# Shaping a helical minibinder against a DUF7793 protein

The starting design is a 76-residue minibinder that lays two helices against a DUF7793 domain-containing protein from Nannocystis. Helix 2 supplies most of the interface, while helix 1 meets the target along one side. All structures and binding effects here are model predictions, and experiments might show something different.

Target: MNMAAILRSITTSTSRYEERADGVIVQRLLTTRTQTITDARENTSAFVRIAGGHPRRVLIDIRIIRALQAGVREHYADPELAKWCSAVALLVATPGGHQFGRYYMSMNPGPLPVLMFTDEAQAIEWLHRETSDQPTFAGSAAL

Starting design: GLTPEEREEFKELLAALQKQFKELQKNFKKVEKLKEENKGASGEIRRALHAFRTNIVIEMVIVFEAIMETKALLAQ

Computed backbone of the complex, before any changes:
Amino acid sequence: MNMAAILRSITTSTSRYEERADGVIVQRLLTTRTQTITDARENTSAFVRIAGGHPRRVLIDIRIIRALQAGVREHYADPELAKWCSAVALLVATPGGHQFGRYYMSMNPGPLPVLMFTDEAQAIEWLHRETSDQPTFAGSAAL
Amino acid sequence: GLTPEEREEFKELLAALQKQFKELQKNFKKVEKLKEENKGASGEIRRALHAFRTNIVIEMVIVFEAIMETKALLAQ
């Protein structure tokens, strides 16, 4: 079990962001309600603040979220946000979602490593293997 | 079990989610085409298109899991 201490946290209306002692940022989506563009702006502001000027390996727990308002997907695609992510692990709820997501992510991989997991310890282990010194490619780390 | 009213609500939700999933699949194919058409574009444009593709996949997973949850409720 990978139980690094939490150094600080920021909570938005839809998410909690935690900075782990190992440098990984954890975002947990906390609600099933549809995420609005206002929520997304709050989340990206929080992510930029907790990243602290450094590209981060990020775990995003999306197991509880069910819907995004129109425009939110595009908001998270902003290249200005991507410079703060060096790798993204997505924690998904089901084996079917995991298998489906991995298939689509593998078809055309970009320079930002993104991988889906159902097991948080395995996700953290994978993030530890990813290097933070590579140039960051655009991708959404804030959901 | 579900009441008849709850069952009808979940049937309507399932249909809406399946429609949404089909639209996301269409959007995925559209962005794949745009990425091919924009291979010569600036790095910023190419990175934005890749981010859109990634975010479509993430949303497809979210909707997929919502569909499975709704089907499980209806199977009770």

In the middle of helix 2, binder V57, I58, M60 and V61 cover a hydrophobic surface that includes target L90, V92, F100, Y104 and M105. Binder E59 and E69 form salt bridges with target R73 and R66, respectively. Each step edits the baseline, the best design so far, and is ranked against it.

## Around target R73, A77 and N108

Step 1, L24E, replaces a helix 1 leucine that only grazes target R73. The variant ranks far lower and is dropped. It has no reliably predicted placement on the target, so contacts cannot explain the result. One possibility is that a charge here disturbs packing between the binder's helices.

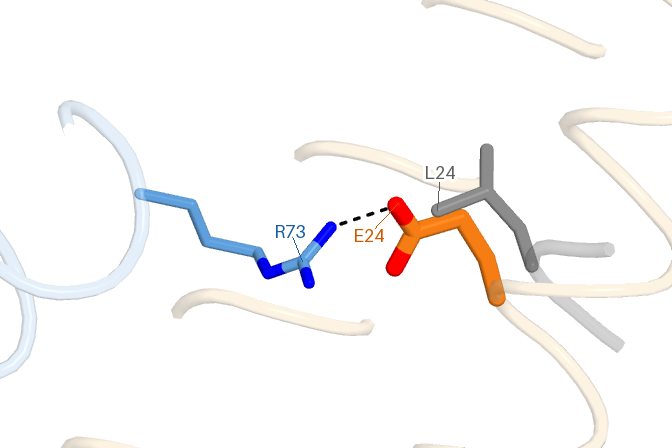
L24E near target R73, with the old side chain gray, the new one orange and the target blue. The close-ups each come from a single predicted structure, whose polar contacts are dashed; the discussion ignores those that don't recur across predictions.

Step 2, A51W, enlarges a helix 2 alanine resting on target A77. The predicted effect is strongly positive, and the variant becomes the baseline. Tryptophan keeps that contact, reaches target A82 and L112, and hydrogen-bonds to the backbone of target Y76. Its broad ring probably fills space that alanine leaves empty.

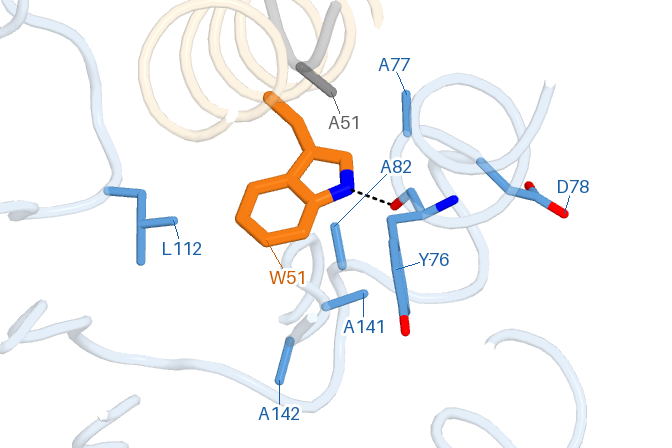
A51W among target Y76, A77, A82 and L112.

Step 3, R53A, removes a helix 2 arginine that hydrogen-bonds to the target backbone at M105, M107 and N108. This design ranks higher and is carried forward. Alanine only brushes target N108, but binder F28 now packs against that residue, and binder Q25 hydrogen-bonds to target Y104. Removing a long side chain may let helix 1 settle more favorably.

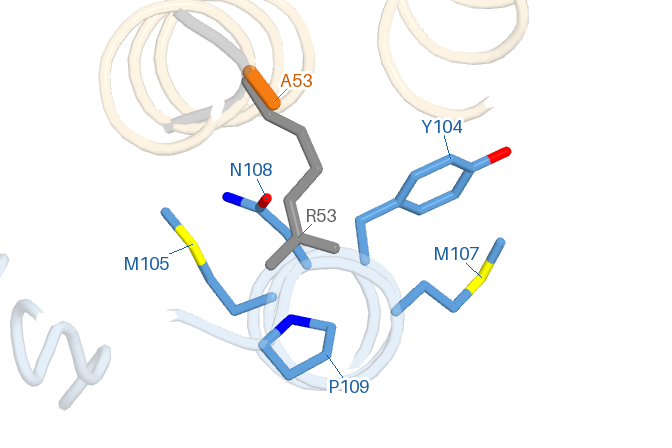
R53A beside target Y104, M105, M107 and N108.

Step 4, W51N, exchanges the tryptophan lying against target A77, A82 and L112 for a small polar residue. The predicted effect is negative, so tryptophan stays. Asparagine touches only target A77 and lacks the hydrogen bonds to the target backbone, which supports the idea that this site rewards reach and bulk.

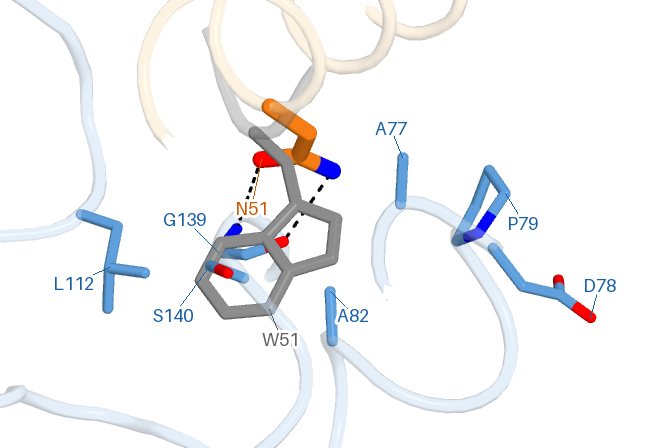
W51N with target A77, D78, A82 and L112.

## Along helix 2 and away from the interface

Step 5, F52S/I62E, changes two helix 2 residues: F52 rests on target A77, and binder I62 on target I65, R66 and L68. The pair ranks far lower and is discarded. Serine makes no lasting contact, while glutamate trades packing for salt bridges to target R66 and R73. These apparently fail to repay the lost hydrophobic contact, though the edits' shares cannot be separated here.

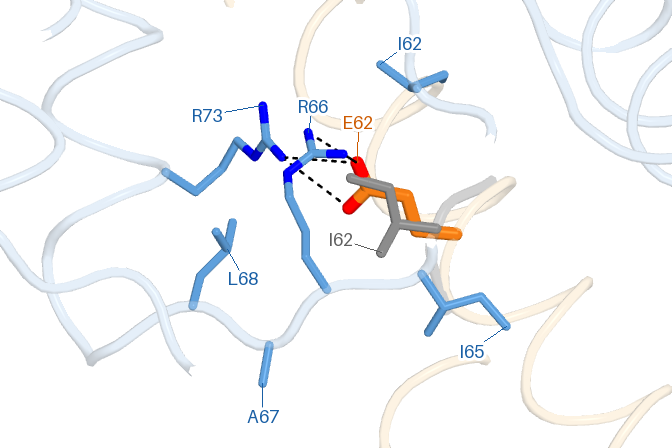
Binder I62E facing target I65, R66, L68 and R73.

Step 6, F10L, alters a helix 1 residue with no persistent target contact. The predicted effect is neutral, and the baseline stands. Leucine also stays clear of the target, which likely explains the indifference.

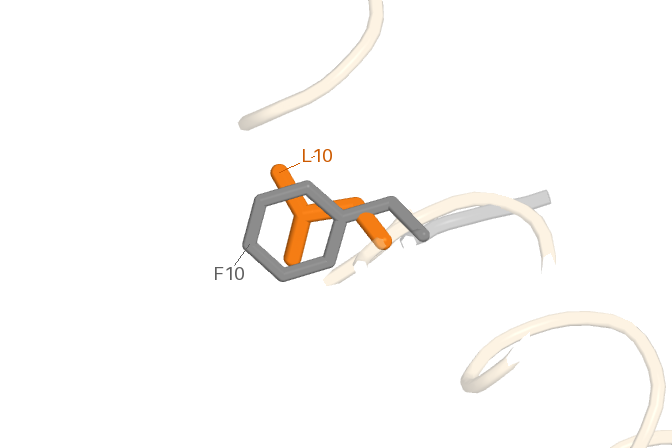
F10L, with no target residue near enough to draw.

Step 7, A53T/N55K, edits an alanine lightly touching target N108 and a helix 2 asparagine packed against target Y76 and A77. The predicted effect is strongly negative, and neither edit is kept. The binder shifts, with threonine hydrogen-bonding to target N108 and lysine lying against target H75. Lysine may be too long for the old site, or threonine may crowd its own.

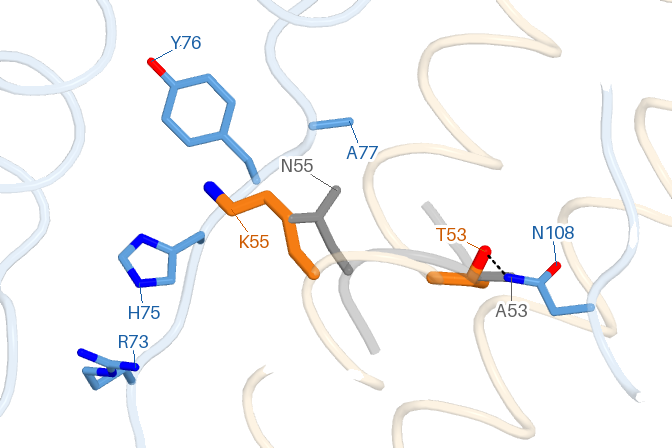
A53T/N55K with target H75, Y76, A77 and N108.

Step 8, F64Y, adds a hydroxyl to the helix 2 ring covering target G96, G97 and F100. It ranks level with the baseline, which is retained. Tyrosine covers the same residues, so the hydroxyl seems to add little.

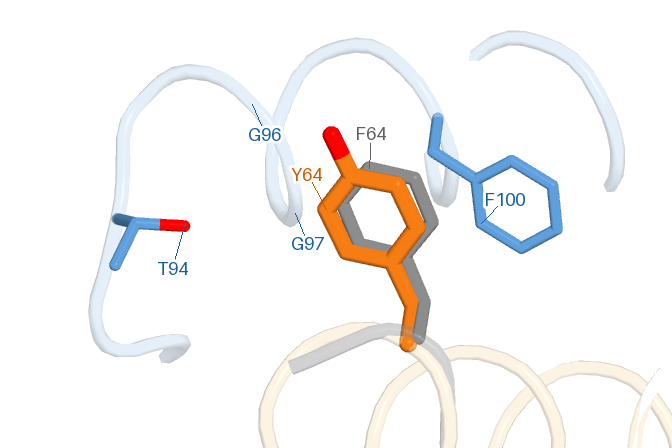
F64Y over target G96, G97 and F100.

Step 9, F52A, removes the ring that leans on target A77. The ranking is essentially unchanged, and phenylalanine stays. Alanine hardly reaches target A77, so that contact appears dispensable. This points toward I62E as the costly edit in step 5, although serine itself is not tested alone.

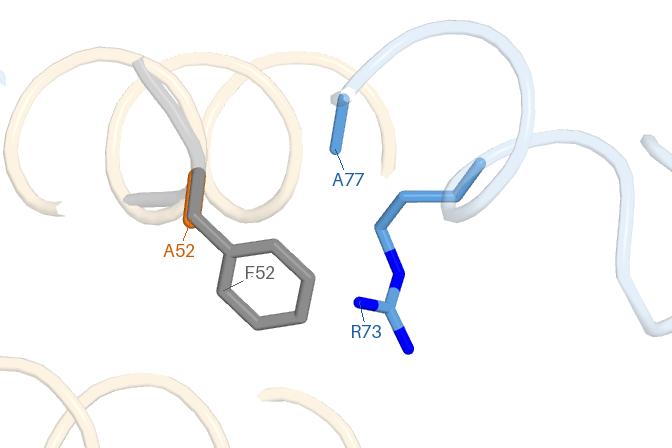
F52A near target R73 and A77.

## The target's F100 to L112 stretch

Step 10, H50D, replaces a helix 2 histidine nestled against target N108, G110, P111 and L112. The variant ranks lower and is set aside. Aspartate still hydrogen-bonds to target N108 but no longer reaches target L112. A short, charged side chain probably suits this loop poorly, since packing there would strip it of water.

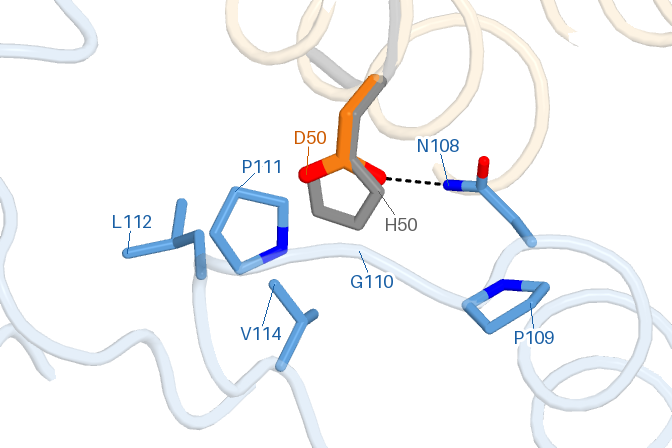
H50D against the target loop from N108 to L112.

Step 11, F21M/E32L, changes helix 1, where F21 contacts target F100 and E32 skims target M107 and N108. The predicted effect is positive, and both edits join the baseline. Methionine keeps the contact with target F100, while leucine packs against target M107. Replacing a charge beside that nonpolar side chain is a plausible benefit, but neither edit is isolated.

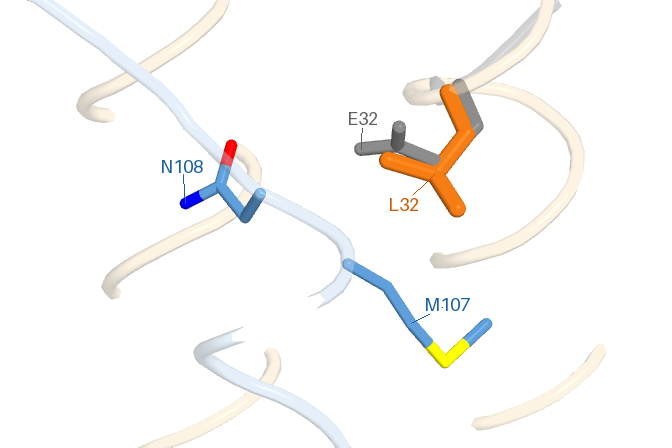
E32L beside target M107 and N108.

Step 12, H50Q, returns to the histidine on the target's N108 to L112 loop. This variant ranks about the same, so histidine remains. Glutamine lies against target P109, G110 and L112 and hydrogen-bonds to the L112 backbone. Unlike aspartate, it is uncharged and reaches that leucine, which may be why it is tolerated.

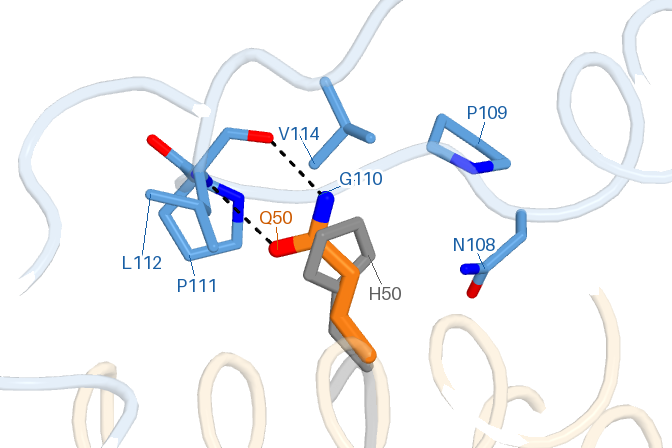
H50Q with target N108, P109, G110 and L112.

Step 13, K35R/M60L, edits a helix 1 lysine hydrogen-bonded to target N108 and the P109 backbone, and a helix 2 methionine touching target F100 and Y104. The predicted effect is neutral, and neither is adopted. Arginine preserves the hydrogen bonds, while leucine keeps target Y104 but loses F100. Similar chemistry at both positions likely limits the disturbance.

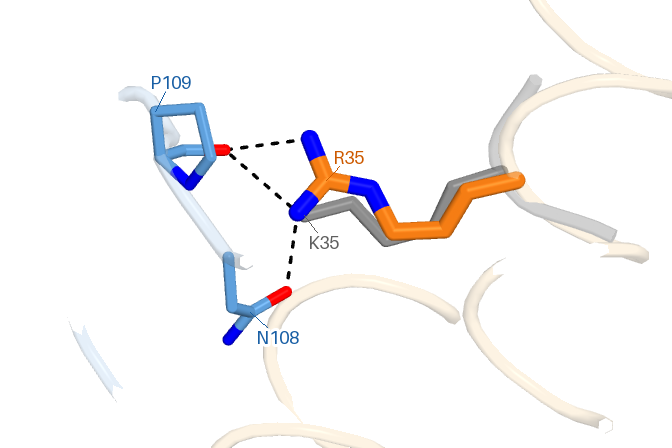
K35R next to target N108 and P109.

Step 14, L32I/E69V, changes the leucine on target M107 and the helix 2 glutamate paired with target R66. The design ranks alongside the baseline without replacing it. Isoleucine packs against target N108 instead, and valine only grazes target I65. Binder E59 switches its salt bridge from target R73 to R66, a rearrangement that may cushion the loss.

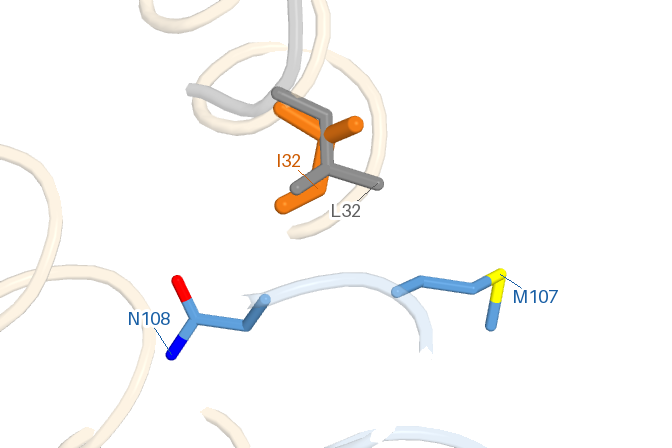
L32I near target M107 and N108.

Step 15, F28W, enlarges the helix 1 ring set against target Y104, M107 and N108. The ranking holds steady, and the edit is not kept. Tryptophan contacts target Y104 and M107 but finds no new partner, suggesting that its extra area goes unused.

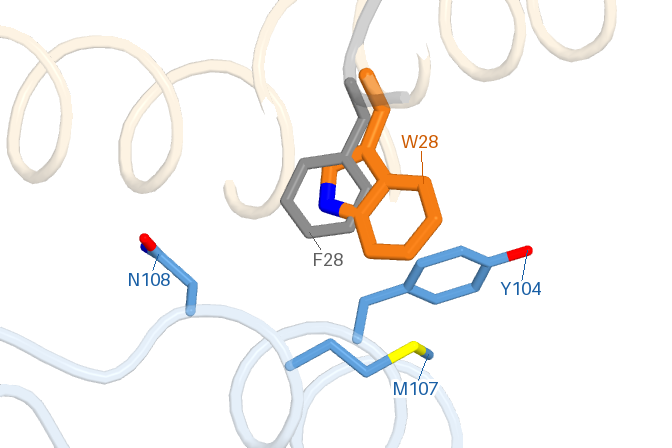
F28W against target Y104, M107 and N108.

## The center and flanks of helix 2

Step 16, A48G/E59P, replaces an alanine touching target P79 and a glutamate that contacts target L68 and forms a salt bridge with target R73. The predicted effect is strongly negative, and the pair is rejected. Glycine scarcely meets target P79, and proline touches target R73 without pairing charges. Both residues tend to destabilize helices, glycine through flexibility and proline through its missing backbone hydrogen-bond donor, so either may contribute.

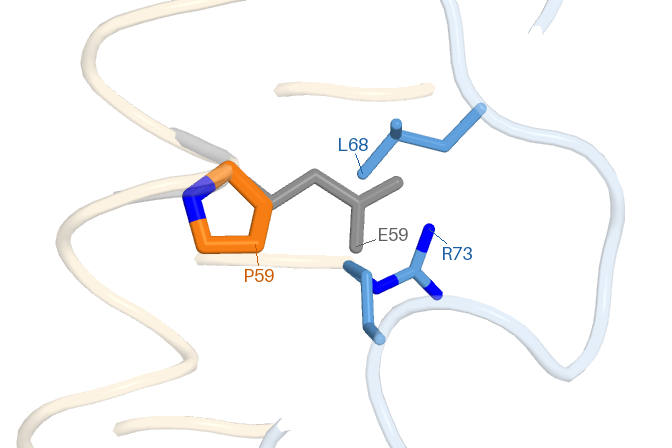
E59P facing target L68 and R73.

Step 17, F52N/F64K, swaps out the rings on target A77 and on target G96, G97 and F100. The variant ranks about even, leaving the baseline in place. Asparagine only brushes target A77, lysine retains target F100, and binder M68 picks up target G96. The lysine's hydrocarbon stem and that methionine may together stand in for the ring at position 64.

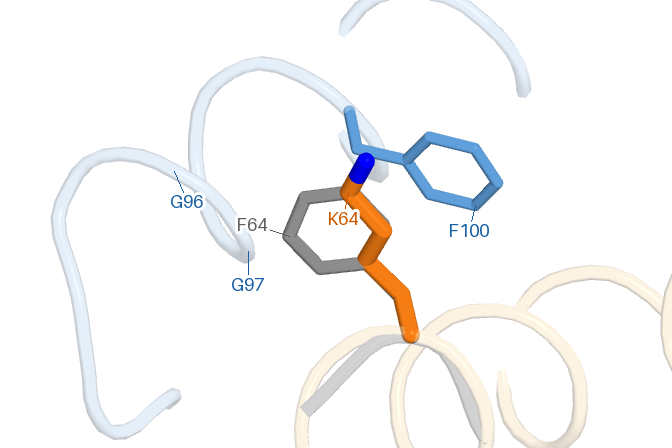
F64K over target G96, G97 and F100.

Step 18, F52M, puts a flexible side chain in place of the ring on target A77. The predicted effect is neutral, and the baseline is unchanged. Methionine makes only glancing contact with that alanine, again suggesting that position 52 contributes little.

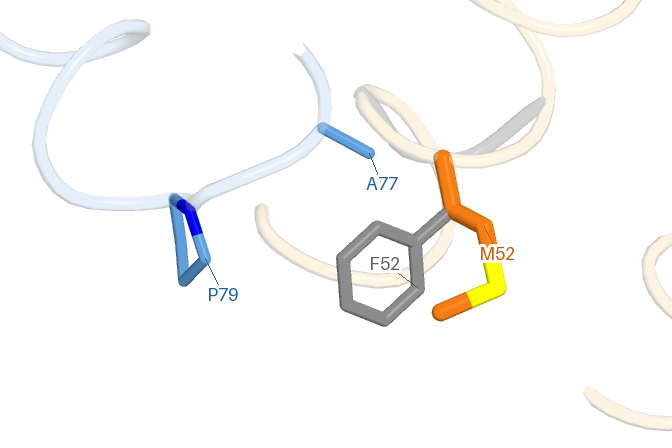
F52M near target A77 and P79.

## The interface as a whole

The best design carries F21M/E32L/A51W/R53A. It ranks far higher than the start, and its interface is predicted with confidence.

Final design: GLTPEEREEFKELLAALQKQMKELQKNFKKVLKLKEENKGASGEIRRALHWFATNIVIEMVIVFEAIMETKALLAQ

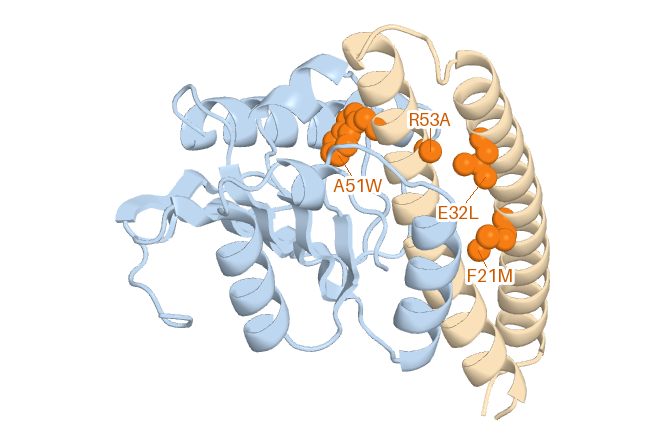
The final complex, with the target pale blue, the binder pale orange and side chains that differ from the start as orange spheres.

The predictions favor an unbroken helix 2 with a hydrophobic center at binder positions 57, 58, 60, 61 and 62, though that center's role is inferred mainly from contacts. The clearest preference is for tryptophan at 51, reaching target A82 and L112. Alanine is favored over arginine at 53, and histidine or glutamine over aspartate at 50. On helix 1, the predictions favor leucine at 24 and the pairing of M21 with L32. Positions 52 and 64 accept varied side chains.

The substitutions to avoid are an acid at binder position 24 or 50 and a small residue at 51. Paired edits also cast suspicion on glutamate at 62, lysine at 55 with threonine at 53, and helix breakers at 48 and 59. Overall, the modelled interface seems to reward well-fitted packing more than added charge pairs.